The target was indole-3-glycerol-phosphate synthase from Nautiliaceae.

Target sequence: MLILEAPFHNETFYFAKTIEDIKNSPSNATLIFEYCDSSLEVYSFCHRNDLPYGVIISSIKELIFVSSLNAKYVFTDIVENAKKFQEVAEEYLLDTKIIYLADSLDEIEKIAPLGIDGIKVKEKRWQELRSHQPKRRLS

Starting binder sequence: LSPGRRELLREFDEGLVPLLARIHRRYDEEGATYANKTSAKRMLHQHIADFMRPYLAQLAEDRAREAQ

The two are predicted to dock like this:
Amino acid sequence: MLILEAPFHNETFYFAKTIEDIKNSPSNATLIFEYCDSSLEVYSFCHRNDLPYGVIISSIKELIFVSSLNAKYVFTDIVENAKKFQEVAEEYLLDTKIIYLADSLDEIEKIAPLGIDGIKVKEKRWQELRSHQPKRRLS
Amino acid sequence: LSPGRRELLREFDEGLVPLLARIHRRYDEEGATYANKTSAKRMLHQHIADFMRPYLAQLAEDRAREAQ
Repeated sequence: MLILEAPFHNETFYFAKTIEDIKNSPSNATLIFEYCDSSLEVYSFCHRNDLPYGVIISSIKELIFVSSLNAKYVFTDIVENAKKFQEVAEEYLLDTKIIYLADSLDEIEKIAPLGIDGIKVKEKRWQELRSHQPKRRLS
Repeated sequence: LSPGRRELLREFDEGLVPLLARIHRRYDEEGATYANKTSAKRMLHQHIADFMRPYLAQLAEDRAREAQ
């Protein structure tokens, strides 16, 4: 199981929304986006330029879309979604890694037996934003 | 979401159902082998590619219209 936290992992992450944000990002950072249909061109830009990125998603359709655009990771803080995404990724050999967003690494005991690819601790900014804003679903 | 993009998403969903049914029938008849999963991945990626091209074109058109 991947643990996307120091000292187990040294990857730098950078939150982005636009291509301009990407241009201002550190050259060795993995980009993180919140899924939006209007941002598919941004994910396509990352794919064409071999830029590593992950996307916070809420549905299987979103998993399929970003995995086809070579997303390195998808993130969810909902255990039931992480399980479903992992099943789909294994069913179709998707290369994208399924990452559960946890409140702490104490949740490894719960998540590791489920066979999910990895875990990352939510940064405080992520937790505050997600607790105050509902997620948009595709219509 | 513009009517054009919504229609493309609907068409994608309508095509996906029979595609997954064909994939899973092959799994049932031949087994969910690595070779059959690799074939399913290719079929799924093709279905997505057929959707993604017109979807991104529609998105660019919608943004140009919204900027006016």

All structures and binding outcomes described here were predicted by computation, and none was measured in an experiment.

## Variant 1: I23F

Ile23, in the binder's first helix, rested against the target's Tyr92. With I23F, the binder underperformed in silico against the starting design, which remained the reference (the best design so far, on which each variant was built). The variant could not be placed reliably on the target, possibly because a rigid phenyl ring needed more room than the space beside Tyr92 allowed.

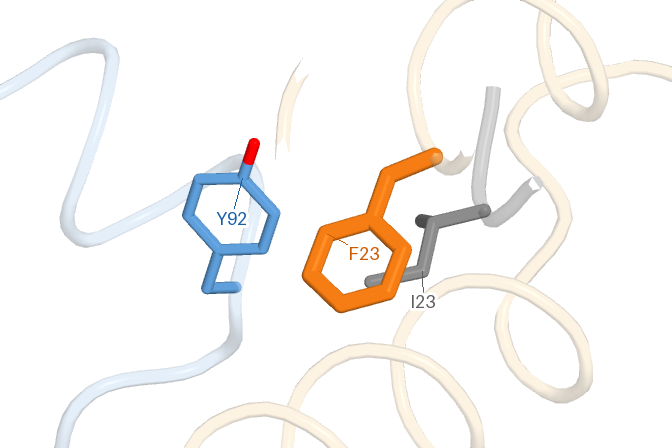
Close-up of I23F, with the old side chain in gray, the new one in orange and the target's Tyr92 in blue. Dashes in these pictures mark polar contacts in a single prediction; the description keeps to bonds found in a majority of the models.

## Variant 2: T38R

T38R replaced a threonine in the binder's second helix that only grazed the target's Leu93. Predicted affinity hardly moved, and the mutation was not kept. Arginine made equally marginal contact, while the binder's Lys41 lost its packing against Leu93. Position 38 probably lay too near the rim for a longer side chain to add much.

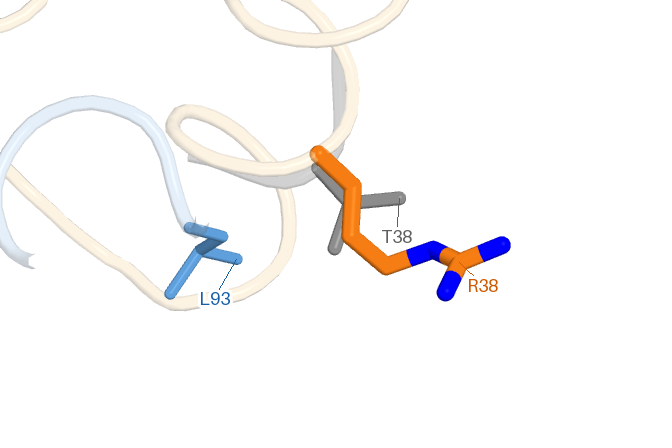
T38R beside the target's Leu93.

## Variant 3: Y27N

The binder's Tyr27, in helix 1, lay against the target's Glu91 and hydrogen-bonded to its backbone. Y27N was strongly disfavored by the calculation and was dropped. No dependable model of the complex emerged. Asparagine can form hydrogen bonds, but it was probably too short to reach the same backbone group, and it offered less surface for packing.

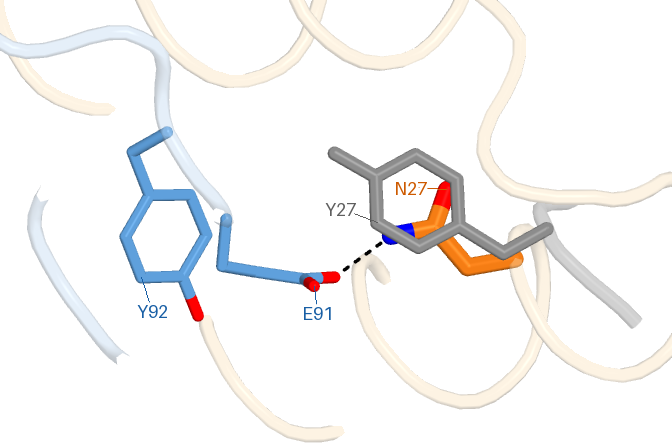
Y27N with the target's Glu91 and Tyr92.

## Variant 4: K41R

Lys41, in binder helix 2, leaned on the target's Leu93 and formed a salt bridge with Asp95 in the same loop. With K41R, predicted affinity rose sharply, and this variant became the reference.

Arg41 kept the salt bridge and traded the packing for a hydrogen bond to the Leu93 backbone. Its guanidinium group, which donates hydrogen bonds in several directions, probably secured the loop by engaging backbone and carboxylate together. Elsewhere, the binder's His24 gained packing against target Tyr92 but lost its hydrogen bond to Glu91, and the binder's Ile48 lost contact with target Ile64.

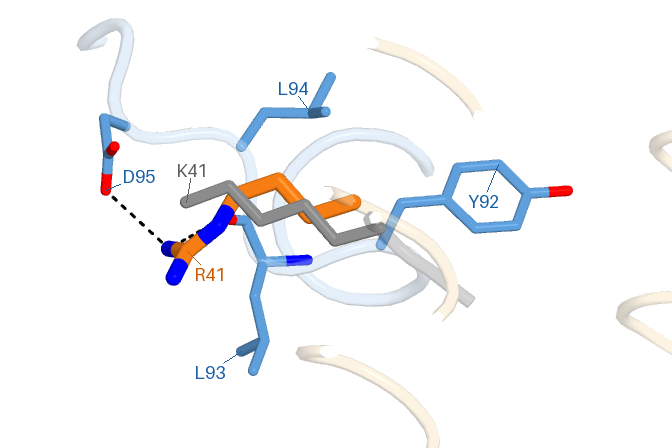
K41R alongside target residues Tyr92, Leu93, Leu94 and Asp95.

## Variant 5: K37E

K37E reversed the charge of a binder lysine in helix 2 that hydrogen-bonded to the backbone of the target's Glu90 and lay along Glu91 and Leu93. The variant was predicted to bind much more weakly than the reference and was discarded. Its position on the target was uncertain. Glutamate cannot donate a hydrogen bond to a backbone carbonyl, and the nearby target glutamates probably repelled it.

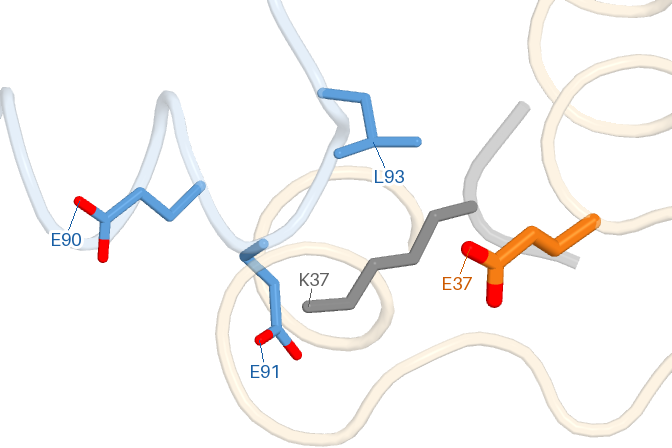
K37E laid onto the reference's pose, with the target's Glu90, Glu91 and Leu93.

## Variant 6: L44K

The binder's Leu44, in helix 2, made nonpolar contact with the target's Tyr92. Predicted affinity fell steeply with L44K, so leucine stayed. The calculation gave no trustworthy bound arrangement. A likely cause was the cost of stripping water from a charged amino group to place it in a hydrophobic part of the interface.

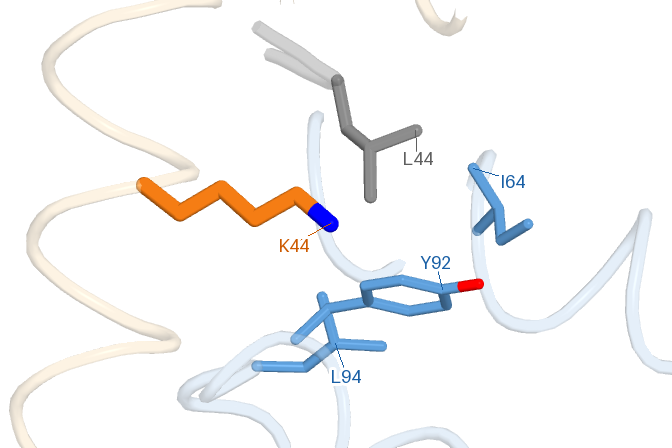
L44K superimposed on the reference's pose, near the target's Ile64, Tyr92 and Leu94.

## Variant 7: L20W

Leu20 also touched the target's Tyr92, from binder helix 1. L20W underperformed the reference in silico by a wide margin and was rejected. Contacts for the tryptophan could not be assigned with confidence. The indole may have been too bulky for the cluster of side chains around Tyr92, suggesting that shape mattered here as well as hydrophobicity.

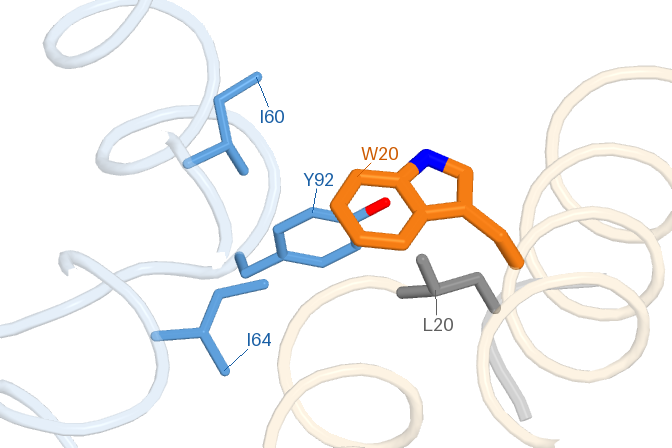
L20W with target residues Ile60, Ile64 and Tyr92.

## Variant 8: D13P

Asp13, in binder helix 1, formed a salt bridge with the target's Lys61. The calculation heavily disfavored D13P, and the reference stood. No reliable complex was predicted. Proline removed the negative charge and, lacking a backbone amide hydrogen, probably distorted the helix as well. This variant could not separate the two effects.

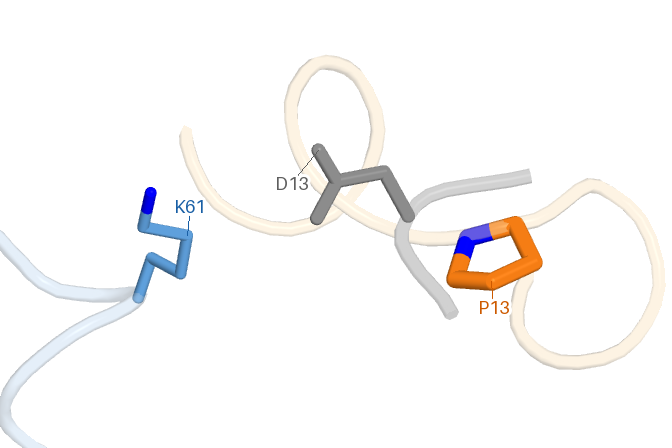
D13P and the target's Lys61.

## Variant 9: I48V

In the reference, Ile48 of binder helix 2 sat against Phe65 and Ser68 on a target helix. I48V, which removed a single carbon, was predicted to bind much more tightly and joined K41R in the new reference.

Val48 retained those contacts and also reached the target's Leu69. New packing appeared elsewhere too, between binder Leu1 and target Asp37, binder Leu44 and target Ile64, and binder Met52 and target Phe65. Such widespread gains suggested that the smaller side chain let the binder settle more closely onto the target.

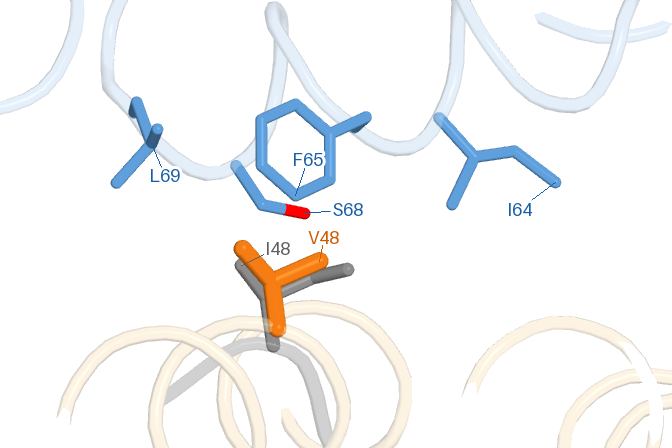
I48V among the target's Ile64, Phe65, Ser68 and Leu69.

## Variant 10: T38R

T38R was tried again on the reference carrying K41R/I48V, where the binder's Thr38 still only brushed the target's Leu93. The calculation showed no real preference, and threonine was retained. Arg38 likewise just skimmed Leu93, supporting the view that this position contributed little in either background.

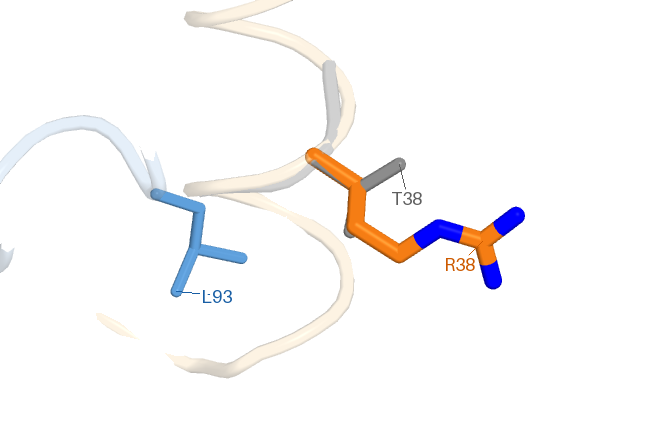
T38R next to Leu93 of the target.

## Variant 11: L9I

The binder's Leu9, in helix 1, had touched the target's Phe65 in the starting design but now lay against its Asp37. L9I outperformed the reference in silico and was carried forward with K41R/I48V.

Ile9 kept the Asp37 contact, and the gains appeared at other positions. The binder's Arg5 and Tyr55 formed hydrogen bonds to the target backbone at Ser38 and Leu40, respectively, and its Tyr27 came to rest against target Tyr92. The different branching may have subtly adjusted how the helices sat, although the contact at position 9 did not itself explain the improvement.

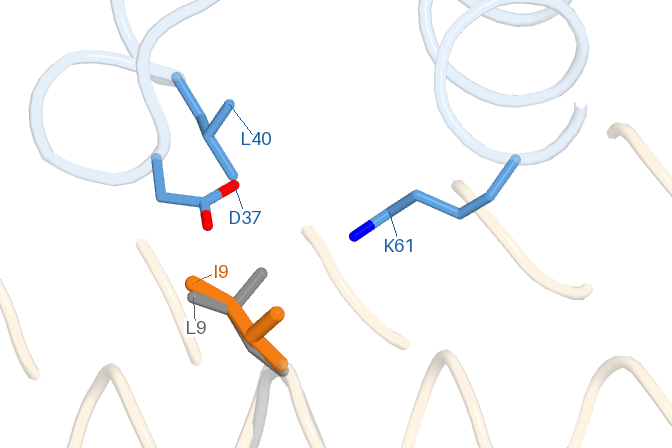
L9I with the target's Asp37, Leu40 and Lys61.

## Variant 12: K37R

The binder's Lys37 still hydrogen-bonded to the target's Glu90 backbone and contacted Glu91 and Leu93. K37R left predicted affinity essentially unchanged and was not adopted. Arginine preserved the hydrogen bond and the Leu93 contact but gave up packing against Glu91, and binder Tyr27 lost touch with target Tyr92. Taken with K37E, this suggested that the site needed a long, positively charged donor and accepted either kind.

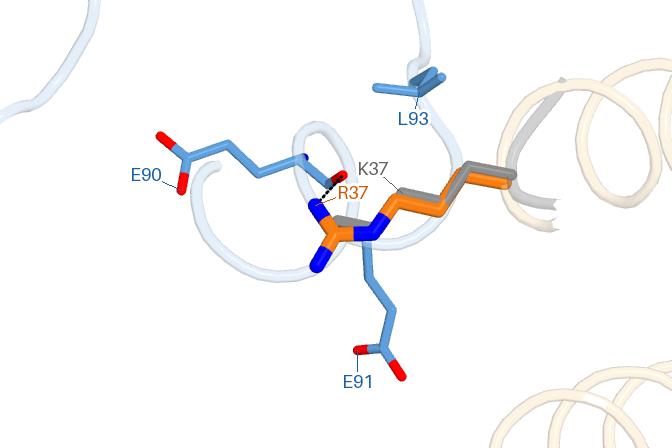
K37R near target residues Glu90, Glu91 and Leu93.

## Variant 13: L56E

Leu56, farther along binder helix 2, rested on the target's Glu41. L56E performed on a par with the reference in silico, so leucine was kept. In place of that contact, Glu56 made a hydrogen bond to the target's Ser44 and a salt bridge with its Arg48. These polar interactions may only have repaid the lost packing and the cost of partly dehydrating the carboxylate.

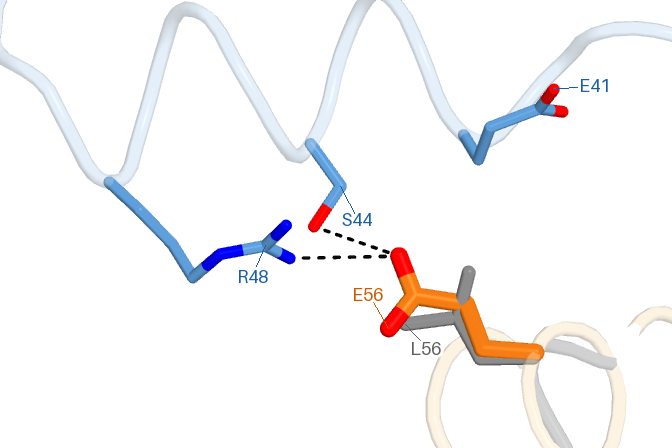
L56E with the target's Glu41, Ser44 and Arg48.

## Variant 14: Y55W

Tyr55, in binder helix 2, pressed against the target's Leu40 and hydrogen-bonded to the backbone at Asp37 and Leu40. Y55W was predicted to bind about as tightly as the reference, which stayed in place. Tryptophan kept the Leu40 packing without the hydrogen bonds. The binder also lost the bond from Arg5 to target Ser38 and the packing of Asp13 against target Lys61. The ring's contact with Leu40 may have mattered more than these interactions.

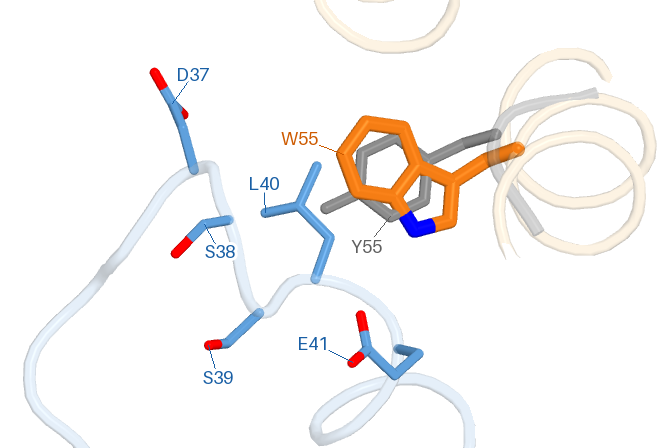
Y55W beside the target segment from Asp37 to Glu41.

## Variant 15: Y27F

Y27F removed only the hydroxyl from the binder's Tyr27, which hydrogen-bonded to the target's Glu91 backbone and lay against Glu91 and Tyr92. A large fall in predicted affinity followed, and tyrosine was retained. The binding mode was left uncertain. Since neither the bare ring nor the short, polar asparagine could substitute, the site probably depended on a hydroxyl held out far enough to reach the target backbone.

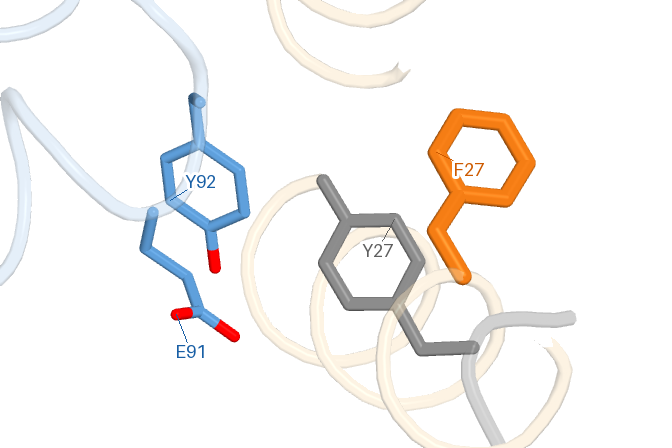
Y27F overlaid on the reference's pose, with the target's Glu91 and Tyr92.

## Variant 16: L44K

L44K was repeated now that the binder's Leu44 touched the target's Ile64 as well as Tyr92. It was again strongly disfavored by the calculation and was set aside. As before, no convincing placement was found. The mutations adopted in between had apparently not made this nonpolar site any more hospitable to a charge.

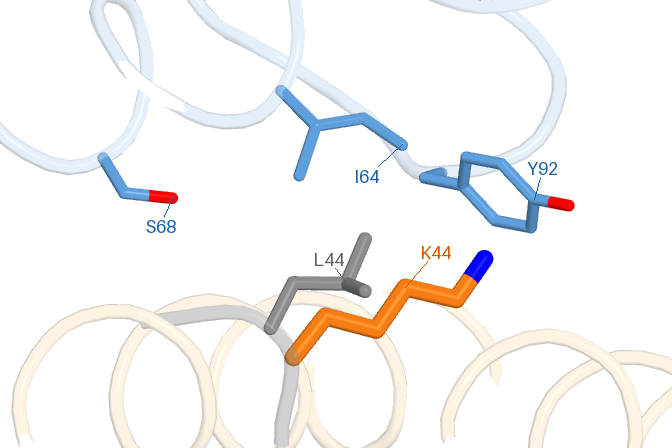
L44K laid onto the reference's pose, with the target's Ile64, Ser68 and Tyr92.

## Variant 17: H45L

His45, in binder helix 2, lay against the target's Ser68. With H45L, the binder was predicted to bind far more weakly, and histidine stayed.

Leu45 still touched Ser68. The binder's Arg41 gained packing against target Leu93, as did its Met52 and Leu56 against target Leu40. Near the binder's N-terminus, however, Leu1 left the target's Asp37 and Ser38, and Arg5 lost its bond to the Ser38 backbone. A polar ring may have suited the serine better, but these mixed changes did not clearly account for so large a loss.

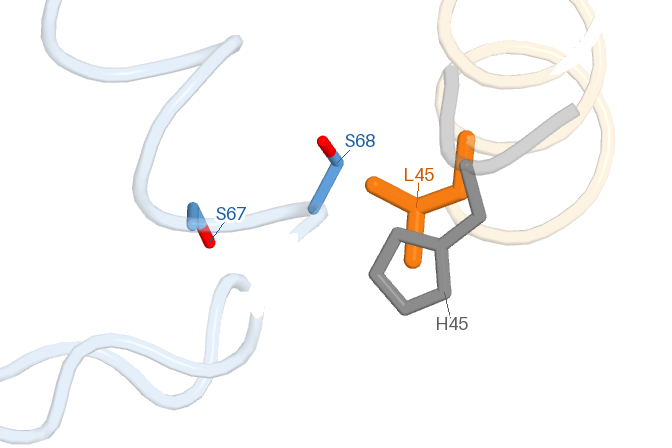
H45L beside the target's Ser67 and Ser68.

## Variant 18: Y55F

Y55F took the hydroxyl off the binder's Tyr55, which contacted the target's Leu40 and hydrogen-bonded to the Asp37 and Leu40 backbone. Predicted affinity held roughly steady, and the reference was unchanged. Phe55 kept only the Leu40 packing, and the binder's Leu1 and Arg5 lost their interactions with target Ser38. As with Y55W, an aromatic ring seemed sufficient here, in contrast to position 27.

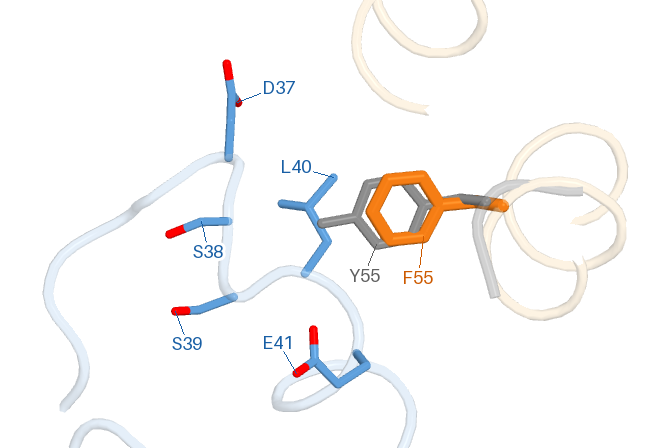
Y55F with target residues Asp37, Ser38, Ser39, Leu40 and Glu41.

## The best design and what the predictions favored

The best design was variant 11, carrying L9I/K41R/I48V. It far outperformed the starting design in silico, and its interface was predicted with confidence.

Final binder sequence: LSPGRRELIREFDEGLVPLLARIHRRYDEEGATYANKTSARRMLHQHVADFMRPYLAQLAEDRAREAQ

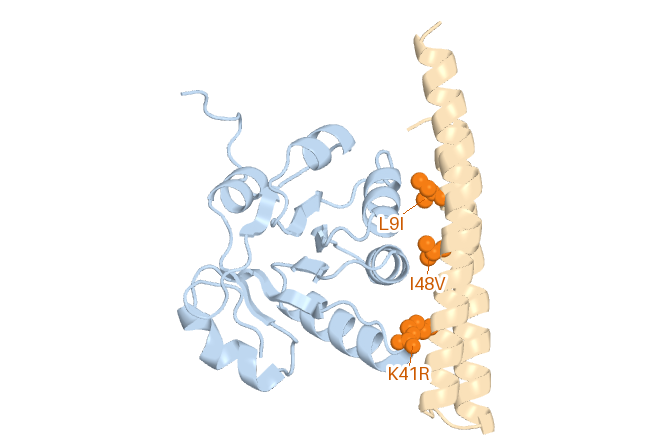
The whole final complex, with the target in pale blue, the binder in pale orange and the side chains that differ from the start as orange spheres.

Along the target's stretch from Glu90 to Asp95, the predictions favored binder side chains able to hydrogen-bond to the backbone: tyrosine at 27, lysine or arginine at 37, and arginine at 41, which also paired with Asp95. Around the target's Tyr92, they favored keeping the binder's aliphatic Leu20, Ile23 and Leu44.

Against the target helix from Lys61 to Leu69, the preferred binder residues were a compact valine at 48, histidine at 45 and aspartate at 13, opposite Lys61. Binder Phe12, Leu16, Phe51 and Met52 also covered this surface but were never varied. Near the target's Asp37 and Leu40, isoleucine was favored over leucine at binder position 9, and tyrosine, phenylalanine or tryptophan served about equally at 55. Binder positions 38 and 56 tolerated the charged residues tried, without predicted gain.

The calculations argued against bulky aromatics at binder positions 20 and 23, a negative charge at 37, lysine at 44, leucine at 45, proline at 13, and loss of the tyrosine hydroxyl at 27.